Side-chain substitutions in a nanobody designed against ClpS

The target was a ClpS adaptor core domain-containing protein from a marine metagenome: MEIVIETPQIQDPKRHVKVRPKIKKPNLFAVILVNDNFTTMEFVIYILKTIFEKSDEEAMAIMLNVHQKGKGTAGVYPFQIAEQKAYETKMAAQANEYPLQVELDEIDT

The starting nanobody, numbered sequentially along its chain, was: QVQLQESGGGLVQTGGSLRLSCKASGRRLIFYTMAWSRQAPGKQREFVASIWSVLDETYYSGSVKGRFTVSRDNAKETVYLQMNDLKPEDSAVYYCAASAALGGGDPPEEYSYWGRGTQVTVSS

All structures and binding outcomes described here were predicted by computation, and none was measured.

The first trial, A100G+L102I+P108E in the binder's CDR3, increased predicted affinity, and the variant became the incumbent. L102 had lain against target N35, T39, V44, M63 and V66, with its backbone hydrogen-bonded to T39 and H67. Isoleucine preserved all this and also reached target D36, M41 and H67, suggesting that its branched shape suited this largely nonpolar pocket. G100 only grazed the target, as alanine had, while E108 gave up proline's contact with target H67. Binder R27 and G103 also lost hydrogen bonds, and no single substitution could be credited with the net gain.

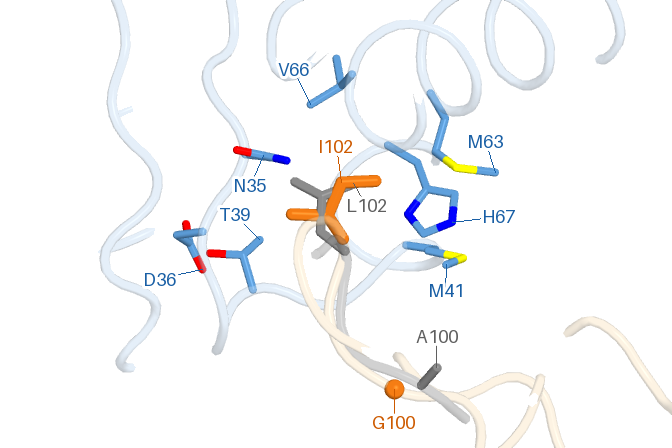
L102I and A100G near target T39, M41, M63 and H67, with old side chains in gray, new ones in orange and target residues in blue. The close-ups each come from a single predicted structure, whose polar contacts are dashed; the text follows the consensus of the predictions, so the two can differ.

In the second trial, F31L in CDR1 caused a large decrease in predicted affinity. The phenylalanine had nestled among target E42, F43, Y46, N96 and Y98, while its backbone hydrogen-bonded to T40. With leucine, no reliable binding arrangement emerged. Hydrophobicity alone therefore seemed insufficient: this aromatic patch probably needed the reach and flat face of a ring.

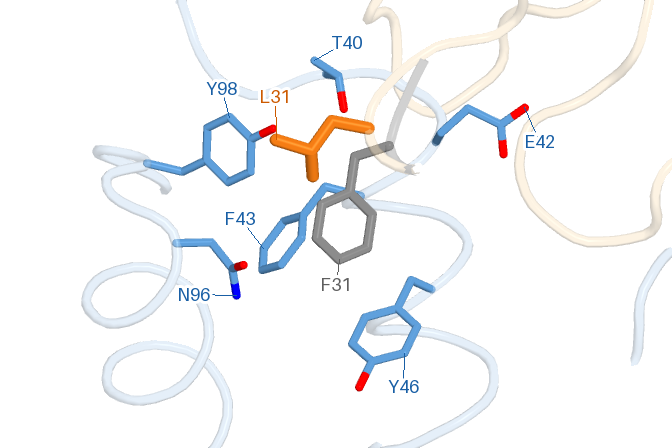
F31L laid onto the earlier design's pose, beside target F43, Y46 and Y98.

Predicted affinity also fell steeply in the third trial, F31L+Y32F+E110N. The binder shifted, leaving L31 against only target E42, without the aromatic contacts or the bond to T40. Its CDR1 neighbour, now F32, left target T40 and merely brushed M41, and CDR3 position 110 made no lasting contact before or after. New interactions, including a salt bridge from binder R27 to target E42, evidently did not compensate. F31L could have accounted for the loss by itself.

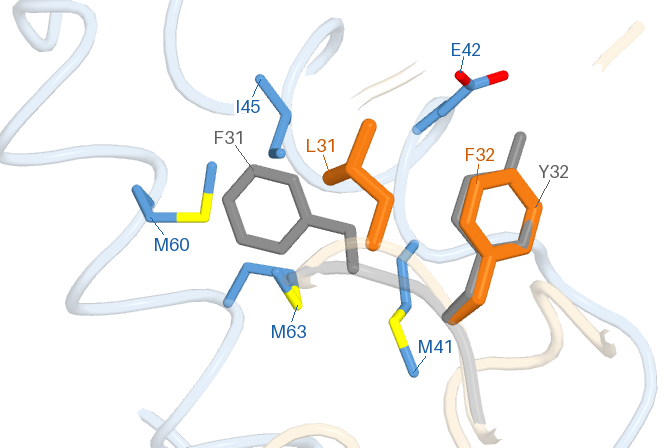
F31L and Y32F near target M41, E42 and I45, with the old binder laid onto the new pose.

The fourth trial, F31L+E110N, sharply decreased predicted affinity. The complex could not be modelled with confidence. Binder E110 had had no stable partner on the target, so the missing ring at position 31 was again the likelier cause.

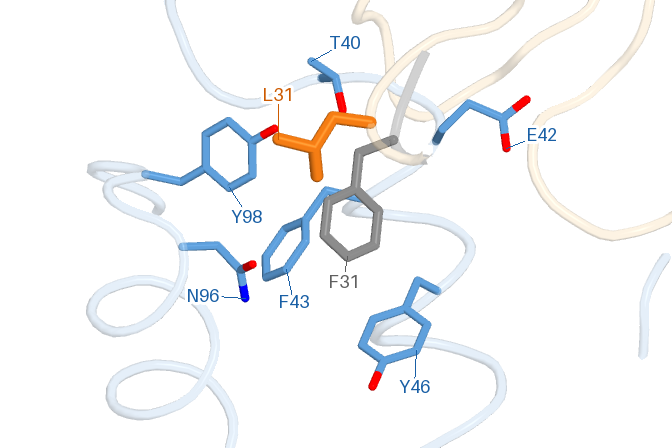
F31L superimposed on the earlier pose, with target T40, F43, Y46 and Y98.

With V54I in CDR2, the fifth trial increased predicted affinity and supplied a new incumbent. Both valine and isoleucine rested on E42, I45 and Y46 of a target helix and made a backbone hydrogen bond to E42. The partners were unchanged, so the contacts alone did not explain the gain. Isoleucine's extra carbon may have covered the helix surface more fully while preserving valine's branching.

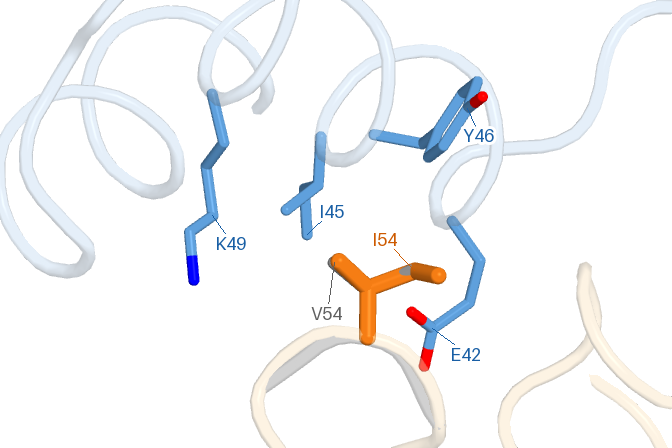
V54I beside target E42, I45, Y46 and K49.

A large decrease in predicted affinity followed R27K+F31L+A101I in the sixth trial. In the incumbent, CDR1 residue R27 had formed a salt bridge with target E97, and CDR3 residue A101 had sat against target N37 and F38. The variant found no dependable placement. Because it also carried F31L, it revealed little about lysine at 27 or a bulkier residue at 101.

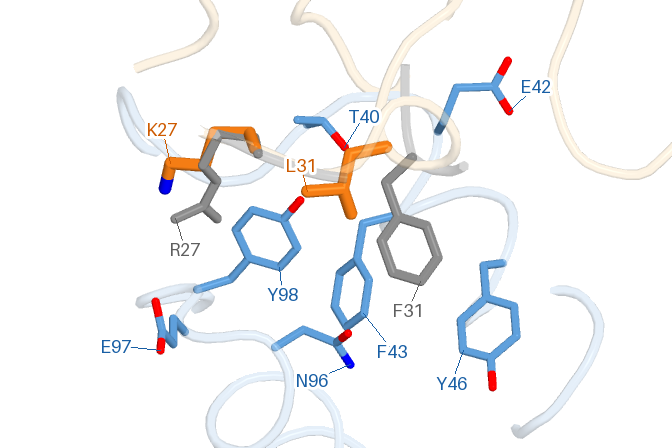
F31L and R27K laid onto the earlier pose, near target F43, Y46, E97 and Y98.

The seventh trial, G104N in CDR3, left predicted affinity essentially unchanged, and the incumbent was retained. Glycine had skimmed target D36, N37 and H67, whereas asparagine skimmed only H67. This peripheral position apparently had room for a small polar side chain but offered it no useful partner.

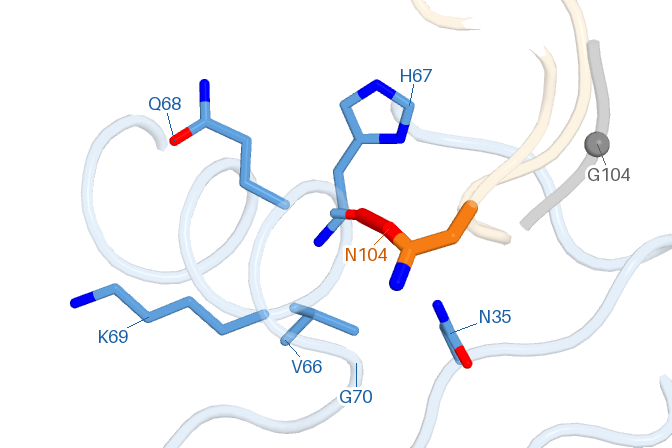
G104N near target N35, H67 and Q68, with the old binder laid onto the new pose.

In the eighth trial, Y32F+E110I increased predicted affinity, and both substitutions passed into the incumbent. The binder's ring at 32 stayed against target T40 without its hydroxyl. At 110, a glutamate with no steady contact gave way to an isoleucine lying on target M41, a good chemical match for methionine's nonpolar side chain. Nearby, the backbones of binder D106 and P107 gained hydrogen bonds to target H67, and P107 settled against Q68. These new CDR3 contacts offered a plausible explanation, although neither substitution was tested alone.

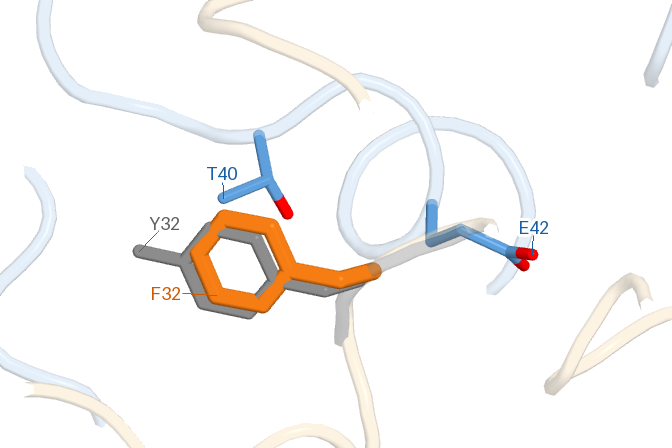
Y32F beside target T40 and E42.

W52Y in CDR2, the ninth trial, lowered predicted affinity substantially. Tryptophan had spanned target I45 and M60, but tyrosine retained only M60. Binder F31 and T33 also ceased to lie against target E42, although L55 picked up a contact with target K49. The broader indole was probably needed to bridge these two hydrophobic helix residues.

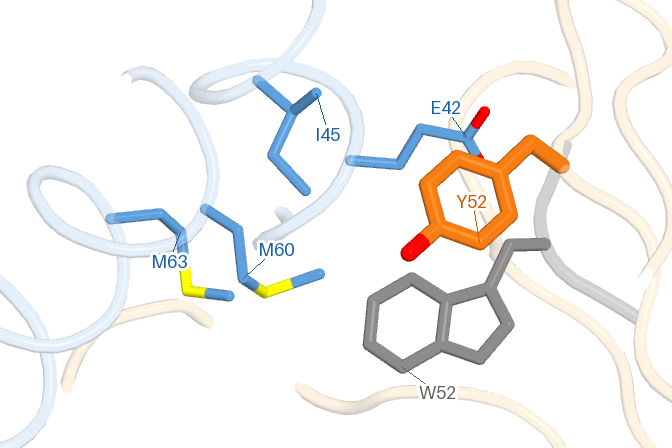
W52Y among target E42, I45, M60 and M63.

The tenth trial, T33G+I54F+G103S, brought a steep decrease in predicted affinity. No credible complex was obtained, and each substitution offered a possible reason. Glycine removed the CDR1 threonine side chain at a position that had hydrogen-bonded to target E42. Phenylalanine put a bulky ring where I54 had fitted against target E42, I45, Y46 and K49. Serine may have constrained CDR3 where the G103 backbone had bonded to that of target D36. Their effects could not be separated.

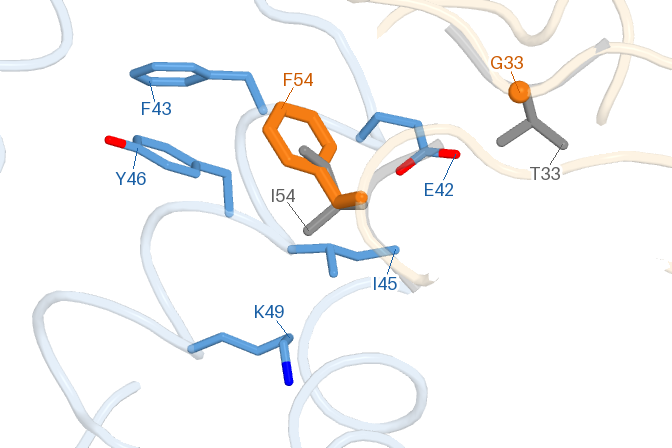
I54F and T33G laid onto the earlier pose, beside target E42, I45, Y46 and K49.

Predicted affinity dropped heavily with F31L+I54H+G100E in the eleventh trial. The binder's placement was uncertain. Besides losing the F31 ring, it carried a polar histidine at the position facing target I45 and Y46, and a charged side chain where glycine had passed close to target T40 and M41. Either might have been unfavorable, but the presence of F31L prevented a separate verdict.

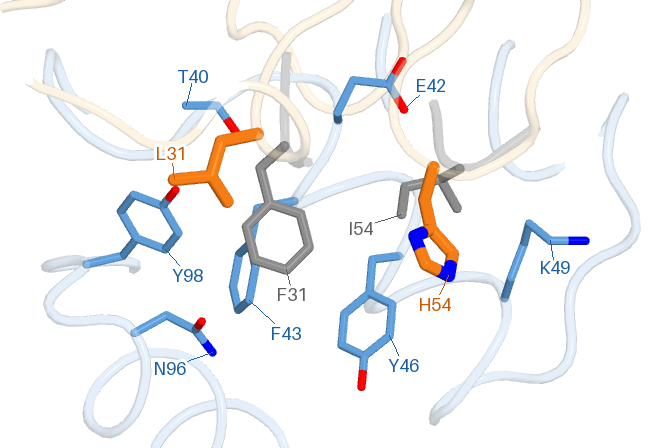
F31L and I54H superimposed on the earlier pose, near target F43, Y46, K49 and Y98.

The twelfth trial, G100A, restored a starting CDR3 residue and greatly decreased predicted affinity. Glycine had made only glancing contact with target T40 and M41, yet the alanine variant had no reliable binding arrangement. Those contacts did not explain the loss, especially as the starting design had accommodated alanine. After the intervening substitutions, the loop may have come to depend on glycine's small size or backbone freedom.

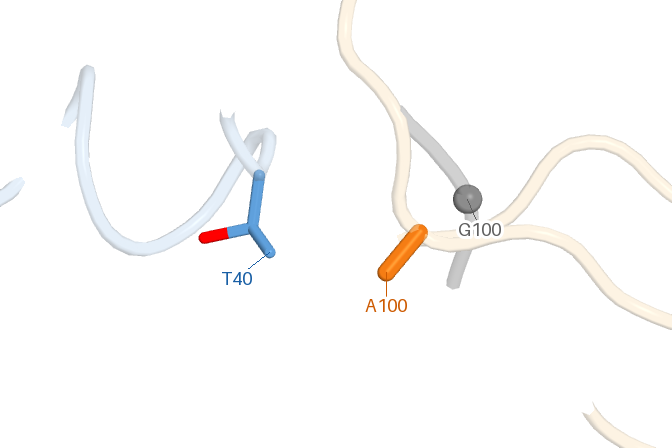
G100A beside target T40.

In the thirteenth trial, L55N in CDR2 produced a large fall in predicted affinity. Leucine had rested on target I45 and D56, whereas asparagine left both and only brushed K49. Binder I54 lost its hold on target I45 as well, and new hydrogen bonds from binder R27 and T33 did not make up the difference. Although similar in size to leucine, the polar amide seemed a poor cover for this hydrophobic spot.

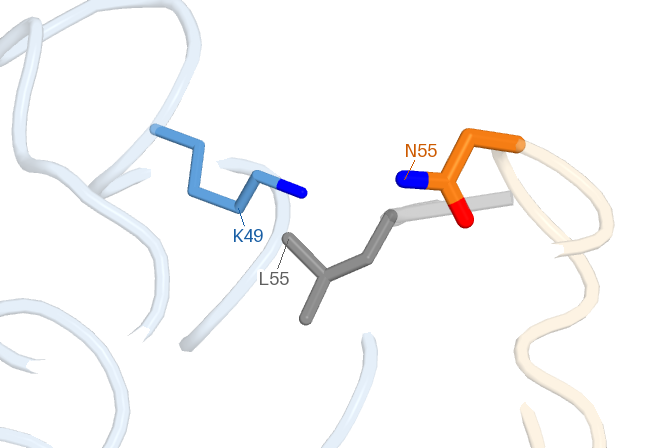
L55N near target K49, with the old binder laid onto the new pose.

F32N+L55K+I102F, the fourteenth trial, decreased predicted affinity by a wide margin. The modelled complex was unreliable. The substitutions removed the binder's ring from target T40, introduced a charge at the position covering target I45, and placed a larger, rigid side chain in the pocket lined by target M41, V44, M63 and V66. Poorer nonpolar contact and crowding were both plausible, but neither was isolated.

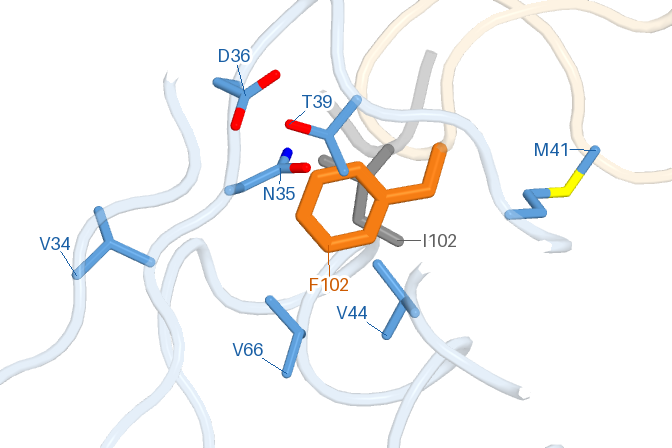
I102F among target N35, D36, T39, M41, V44 and V66.

The fifteenth trial, E57K+G104Y+I110V, also gave a large decrease in predicted affinity. In CDR2, binder E57 had sat near the like charge of target D56, and lysine turned that pairing into a salt bridge. Y104 only grazed target D36, N37 and H67, as glycine had, and V110 still touched target M41. The contacts thus left the loss unexplained. Tyrosine may have disturbed CDR3, or valine may have covered M41 less well; in any case, the new salt bridge did not secure an overall gain.

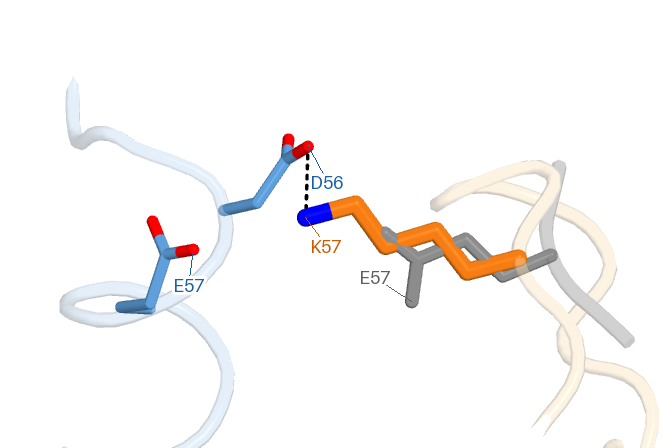
The binder's E57K beside the target's D56 and E57.

In the sixteenth trial, F31Y+S53A+I102R reduced predicted affinity severely. No trustworthy arrangement of the two proteins emerged. Tyrosine added a hydroxyl to the ring facing the target's aromatic patch, and alanine removed one from CDR2 position 53, which had made a backbone hydrogen bond to target E42. Arginine brought a long, charged side chain to the largely nonpolar pocket occupied by I102. That was a likely mismatch, though it was not tested separately.

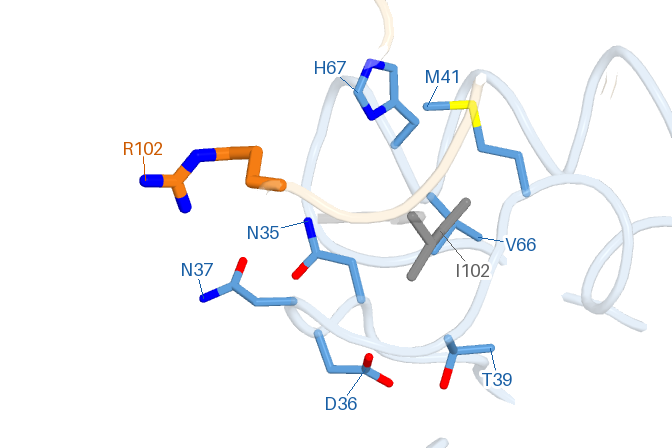
I102R laid onto the earlier pose, among target D36, T39, M41, V66 and H67.

The best design overall was the incumbent from the eighth trial, carrying Y32F+V54I+A100G+L102I+P108E+E110I. Its interface was modelled with confidence, and its predicted affinity was far above that of the start. Its sequence was: QVQLQESGGGLVQTGGSLRLSCKASGRRLIFFTMAWSRQAPGKQREFVASIWSILDETYYSGSVKGRFTVSRDNAKETVYLQMNDLKPEDSAVYYCAASGAIGGGDPEEIYSYWGRGTQVTVSS

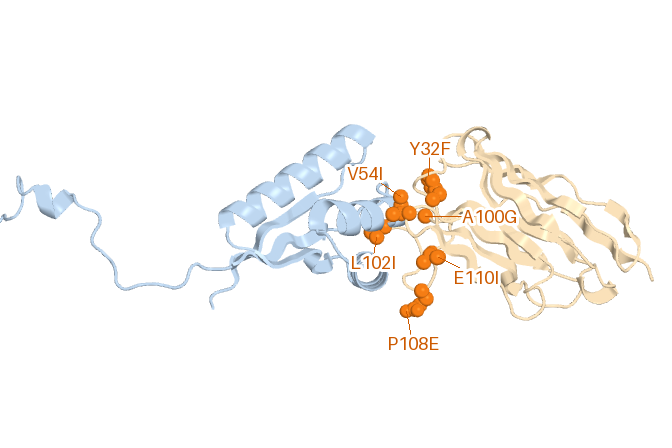
The whole final complex, with the target in pale blue, the binder in pale orange and side chains differing from the start as orange spheres.

For this target, the predictions favored nonpolar side chains of well-matched shape. The clearest preferences in the binder were phenylalanine at 31 against target F43, Y46 and Y98, tryptophan at 52 across target I45 and M60, and isoleucine at 54 with leucine at 55 around target I45. Glycine was preferred at 100 in the improved CDR3. Supported only in combinations were isoleucine at 102 in the pocket by target V44, M63 and V66, phenylalanine at 32 on target T40, and isoleucine at 110 on target M41. Around these contacts, the best design kept hydrogen bonds from T33 and the CDR2 backbone to target E42, and from the CDR3 backbone to target D36, T39 and H67.

The predictions argued against shrinking the aromatic residues at 31 or 52, making 55 polar, or adding even a methyl group at 100 in that loop. More tentatively, they disfavored rings at 54 and aromatic or charged side chains at 102.